Engineer: A lone tryptophan sits in the site on our target, small ribosomal subunit protein bS6 from Buchnera aphidicola subsp. Acyrthosiphon pisum.

The target sequence is: MRHYEIIFMVHPDQSDKIPLLIEKYKKIINDNNGIIHRLEDWGRRQLSYSINKLQKAHYILMNIEVFPKTITLLETDFRFNNIILRNMIMSVKKAIVELSPILKLKDDKKEKK

The starting minibinder, 66 residues long, is: SRRRRIERAARKVMRAHGLPSDESARAVRRVMRRMFRTLTPKILEILFEPLPPEERALLMEERRRQ

The two are predicted to dock like this:
């Protein structure tokens, strides 16, 4: 198996469908004997450039260990899924489990406390 | 100097993404090192897009030197 880092960007109006998308991708990975090492929901983020004239997207980061054929399955779904604006899949040398600094402060405002 | 330019660019990235950007220089370097360690170059390019091109290139060069 090989290690990959994936980021995909979801239309900001479709944030409520993200739990279903994540479960779909977990199933694809698990059914093909893969492992998810890191999953970060970065929330909606404002872009300095536009994607299809949108000012925001909902970002999801994944680090997975899968066979290359599983990557093909994921790429196919990203390409044909209307709510996914952009995706990037990168090979990495090792499992990355350490949380990124971005996740630490993904809330737009402090909660009570 | 190059170090001060890197620090300034790093603080801009941190501010753009809601991270505490007015910390000490050592704290800023620690966050940037963690970014370089936990994210691929292509994802870093996405996060650095708010910066002017020369500052993006500076941070990407610093990542390569790590």

How do they meet?

Analyst: Every structure and outcome here is a computed prediction, with no laboratory measurement behind it. That tryptophan, target Trp42, lies on a strand and touches binder Leu39, Ile43 and Leu47. The binder's third helix covers neighbouring target strand residues Ile7, Met88 and Met90, while its second helix follows the target from Glu98 to Pro101.

Engineer: What does I43V do in the binder's third helix?

Analyst: It is predicted to strengthen binding, so it enters the working design. Isoleucine touches target Glu5, Ile7, Trp42 and Met90; valine, a carbon shorter, keeps Ile7 and Trp42. Binder His17 also gains a backbone hydrogen bond to target Arg45, so the smaller side chain may let the binder settle differently.

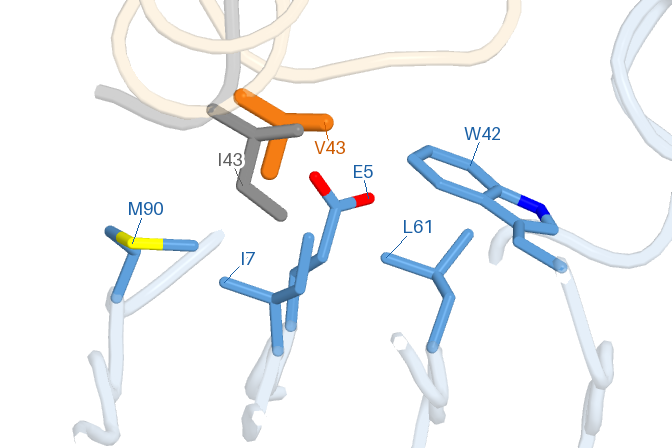
I43V is shown with the old side chain gray, the new one orange, and target Glu5, Ile7, Trp42, Leu61 and Met90 blue. Throughout, dashed lines are the polar contacts of just the one model drawn; the description keeps to bonds found in a majority of the models.

Engineer: And R34M, in the second helix?

Analyst: Predicted affinity falls, and Arg34 stays. Arginine forms a salt bridge with target Glu98 and a hydrogen bond to the backbone of target Leu99. Methionine can do neither, though it still meets target Pro101 and adds Lys104. Nonpolar contact seems a poor substitute for those polar links.

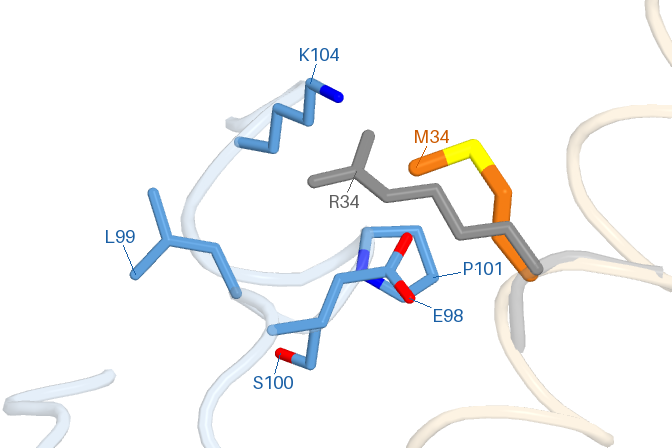
R34M is shown beside target Glu98, Leu99, Pro101 and Lys104.

Engineer: What about T38G, at the end of that helix?

Analyst: Predicted binding is greatly reduced, so we keep threonine. It makes a backbone hydrogen bond to target Arg38 and rests against target Glu98 and Ser100. The glycine variant cannot be placed reliably on the target. Losing the side chain and loosening the backbone could both contribute.

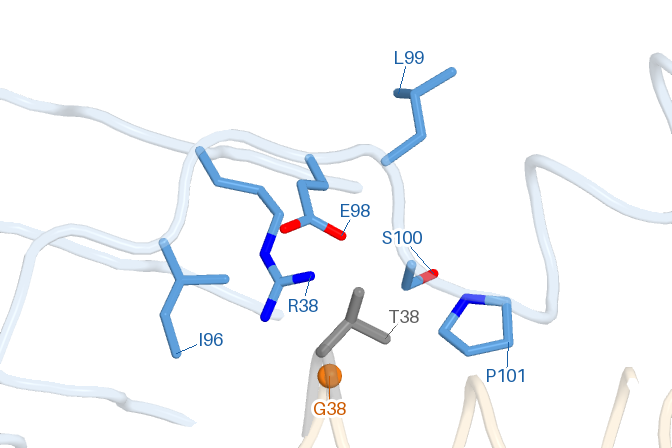
T38G appears with target Arg38, Glu98 and Ser100.

Engineer: How does L39Q fare in the adjoining loop?

Analyst: It is predicted to weaken binding sharply and is dropped. Leucine lies against target Trp42 and Ser100, whereas glutamine yields no dependable bound arrangement. A polar amide presumably suits the tryptophan's ring less well than leucine's hydrocarbon branches.

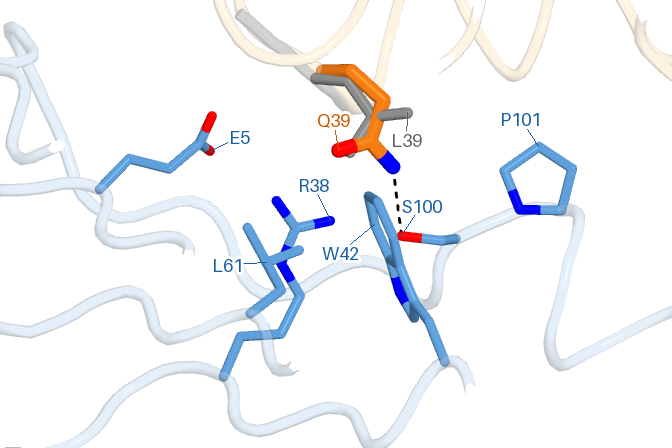
L39Q is drawn near target Trp42, Leu61 and Ser100.

Engineer: What happens with H17Y, in the first helix?

Analyst: Predicted affinity falls, so His17 remains. Both residues make a backbone hydrogen bond to target Arg45 and touch target Ile102. In this comparison histidine has a further hydrogen bond to Arg45, which tyrosine replaces with simple packing. That exchange may account for the decline.

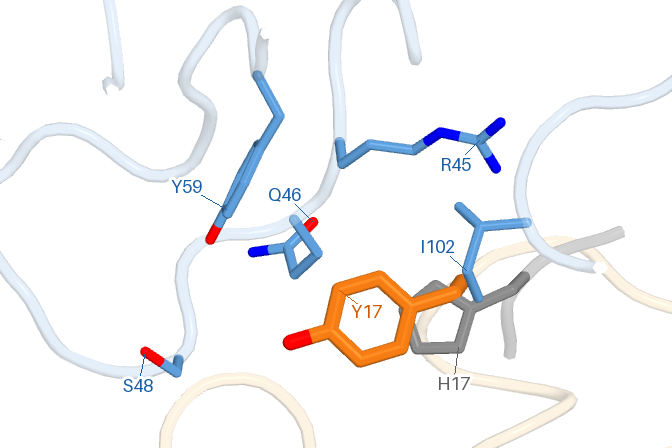
H17Y is shown with target Arg45, Tyr59 and Ile102.

Engineer: And K42W, in the third helix?

Analyst: Predicted binding is reduced, and lysine stays. The new tryptophan retains lysine's contacts with target Met88 and Met90, reaches Ile7 and hydrogen bonds to Glu5. However, binder Thr40 loses its backbone hydrogen bond to that glutamate. The bulky ring may displace the loop at a cost exceeding its gains.

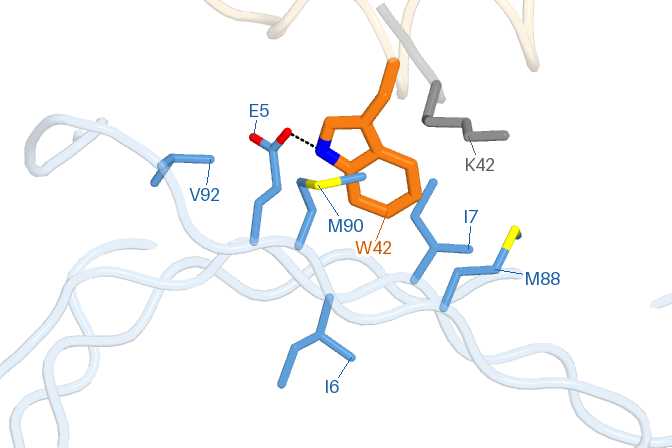
K42W appears among target Glu5, Ile7, Met88 and Met90.

Engineer: Further along that helix, what does E49N do?

Analyst: Predicted affinity rises, and the mutation joins I43V in the working design. Glutamate rests on target Ser48, while asparagine only grazes target Leu47, Ser48 and Tyr49. Binder His17 and Ile46 both gain contact with target Leu47. The benefit may come from removing the charge or from that nearby repacking.

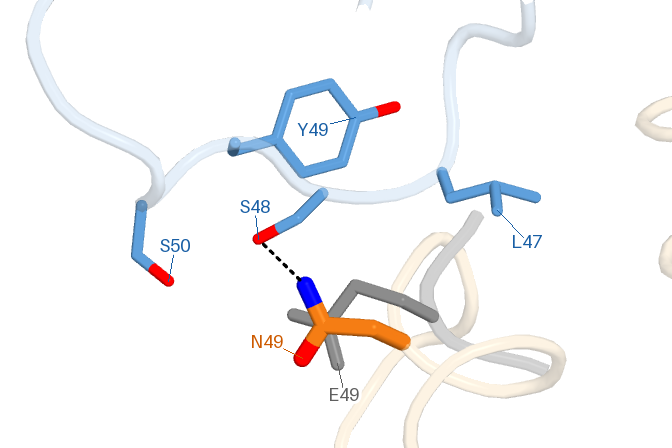
E49N is drawn beside target Leu47, Ser48, Tyr49 and Ser50.

Engineer: Back in the second helix, how about R37Y?

Analyst: Predicted affinity falls steeply, so Arg37 is retained. Arginine forms a salt bridge with target Glu98, and with tyrosine the binder's placement becomes uncertain. Loss of the charge pair is a likely cause.

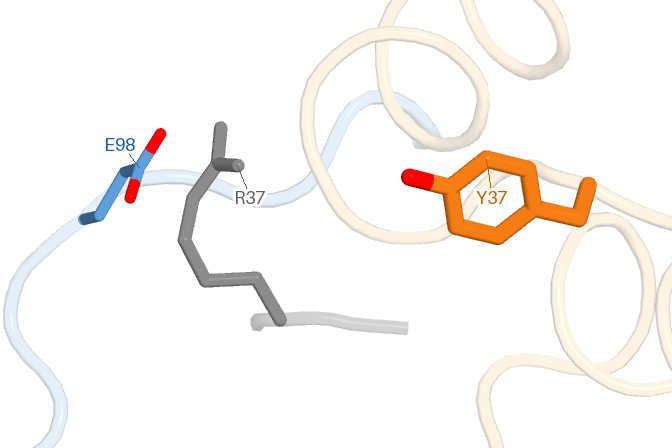
R37Y is laid onto the earlier design's pose, next to target Glu98.

Engineer: What does the loop make of L39A?

Analyst: This is predicted to weaken binding greatly, and it is set aside. Alanine gives up leucine's contacts with target Trp42 and Ser100 and merely brushes Glu5. Binder Val31 and Thr38 also lose touch with target Pro101 and Ser100, respectively. A methyl group appears too small to fill this space.

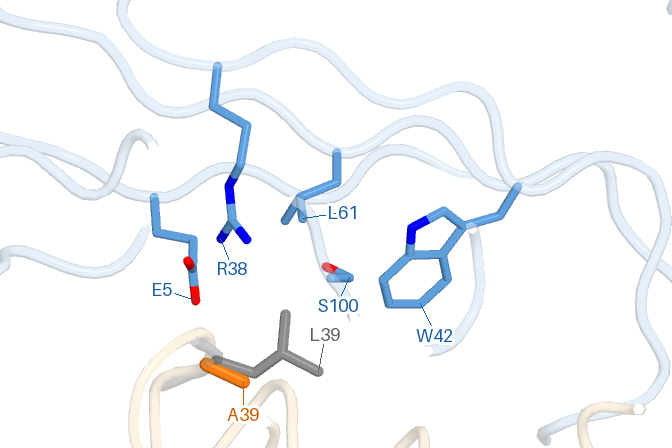
L39A is shown with target Glu5, Trp42 and Ser100.

Engineer: And the charge reversal R37E?

Analyst: Predicted binding is much reduced, leaving the working design as it is. The salt bridge to target Glu98 disappears, and glutamate finds no lasting partner. Binder Arg34 also ends up near the like charge of target Lys104. Together with the tyrosine trial, this suggests that position 37 needs a positive charge.

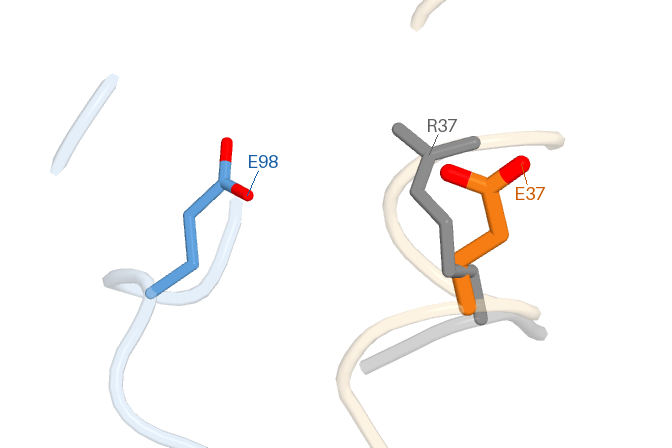
R37E appears alongside target Glu98.

Engineer: What comes of M35Y, in the same helix?

Analyst: There is a large fall in predicted affinity, so methionine stays. It leans on target Pro101, but the tyrosine variant has no trustworthy docked structure to inspect. A rigid ring may not fit where a flexible chain does.

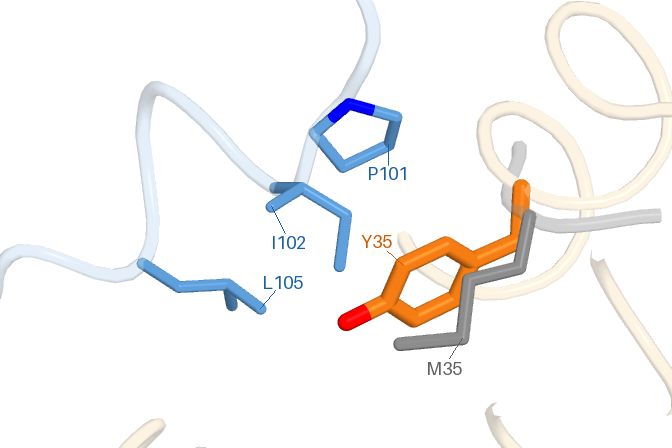
M35Y is drawn with target Pro101, Ile102 and Leu105.

Engineer: How does N49L compare with the working design?

Analyst: Predicted binding is essentially unchanged, and Asn49 is kept. Leucine skims target Ser48 and Tyr49, much as asparagine does. Since an amide and a hydrocarbon fare alike, the earlier gain probably owes more to removing glutamate than to its replacement.

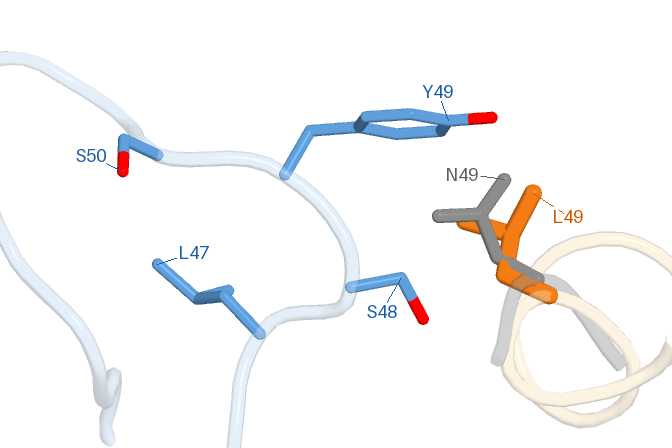
N49L is shown near target Leu47, Ser48 and Tyr49.

Engineer: What about T40H, in the binder's loop?

Analyst: Predicted binding is improved, and His40 is carried forward. It preserves the backbone hydrogen bond and packing with target Glu5, though threonine's additional hydrogen bond goes. Both His40 and binder Val43 gain contact with target Met90, while binder His17 and Ile46 lose target Leu47. Better coverage of the methionine plausibly outweighs those losses.

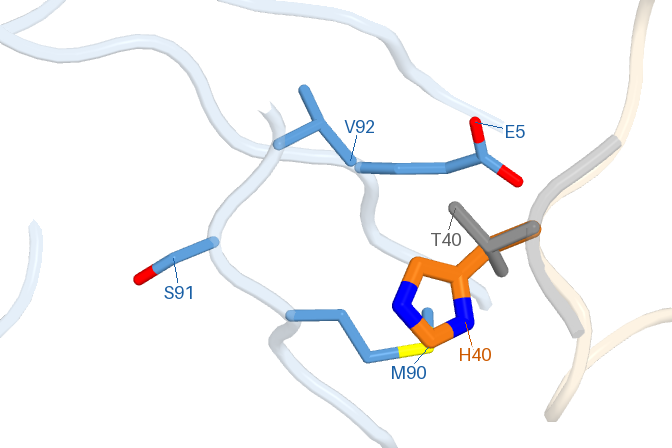
T40H appears with target Glu5, Met90, Ser91 and Val92.

Engineer: And next door, L39Y?

Analyst: Predicted affinity falls a long way, so Leu39 remains. Tyrosine keeps target Trp42 and Ser100, adds Arg38 and Leu61, and hydrogen bonds to Glu40 and Ser100. Those contacts alone do not explain the result. Elsewhere, binder Thr38 and His40 lose packing against target Ser100 and Glu5, and binder His17 trades its backbone hydrogen bond to target Arg45 for another kind. The larger ring may unsettle its neighbours.

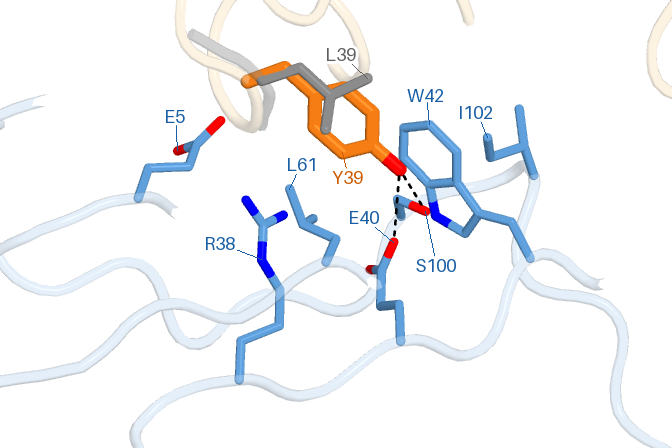
L39Y is drawn among target Arg38, Glu40, Trp42, Leu61 and Ser100.

Engineer: What does T38Y give?

Analyst: It is predicted to weaken binding severely and is not adopted. Tyrosine keeps the backbone hydrogen bond to target Arg38 and contact with Glu98, but touches Ile96 instead of Ser100. Binder Arg37 loses its salt bridge to target Glu98, and binder Lys42 leaves target Met88. The ring may be too bulky for this junction.

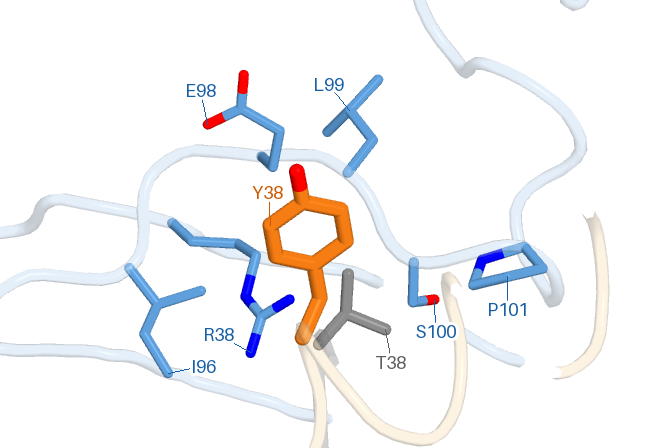
T38Y is shown beside target Arg38, Ile96, Glu98 and Ser100.

Engineer: And T38Q?

Analyst: Predicted binding is again greatly reduced, so threonine stays. Glutamine retains the backbone bond to target Arg38 and adds a hydrogen bond to Glu98, but loses Ser100, while binder Val31 loses target Pro101. Alongside glycine and tyrosine, this points to a preference for threonine's compact, branched shape.

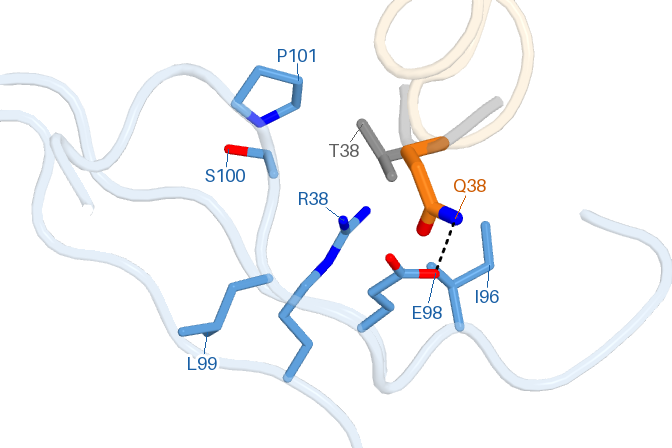
T38Q appears with target Arg38, Glu98, Ser100 and Pro101.

Engineer: Which design comes out best overall?

Analyst: I43V+E49N+T40H, whose predicted binding is far stronger than the starting design's and whose interface is modelled with confidence.

Its sequence is: SRRRRIERAARKVMRAHGLPSDESARAVRRVMRRMFRTLHPKVLEILFNPLPPEERALLMEERRRQ

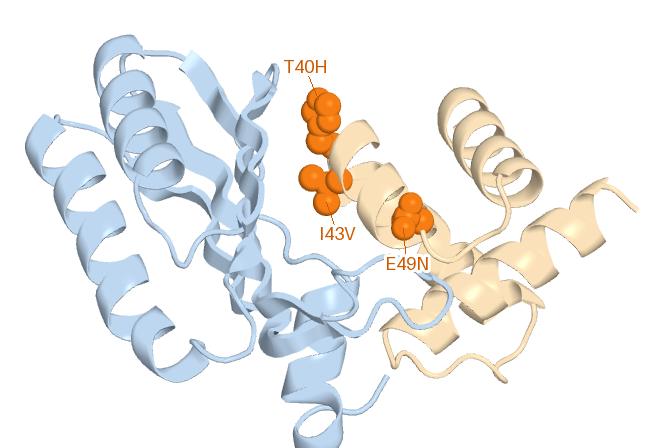
The final complex shows the target in pale blue and the binder in pale orange, with the side chains changed by I43V+E49N+T40H as orange spheres.

Engineer: So what does this target want from a binder?

Analyst: The predictions favor binder Arg34 and Arg37 pairing with target Glu98, and flexible Met35 against target Pro101. They favor compact Thr38 and a medium-sized hydrophobic Leu39 beside target Trp42 and Ser100, with backbone hydrogen bonds from binder His17, Thr38 and His40 to target Arg45, Arg38 and Glu5, respectively.

Over the target's strands, they favor binder His40 and Lys42 against Met90 and a small hydrophobic Val43 against Ile7 and Trp42. Binder Ile46 and Leu47 extend that patch, though neither is varied here. At binder position 49, either uncharged residue tried serves.

They disfavor removing those arginines, shrinking or enlarging binder positions 38 and 39, making 39 polar, and putting larger aromatic rings at 17, 35 or 42. Extra contacts are no guarantee of higher predicted affinity when the surrounding hydrogen bonds, salt bridges or packing give way.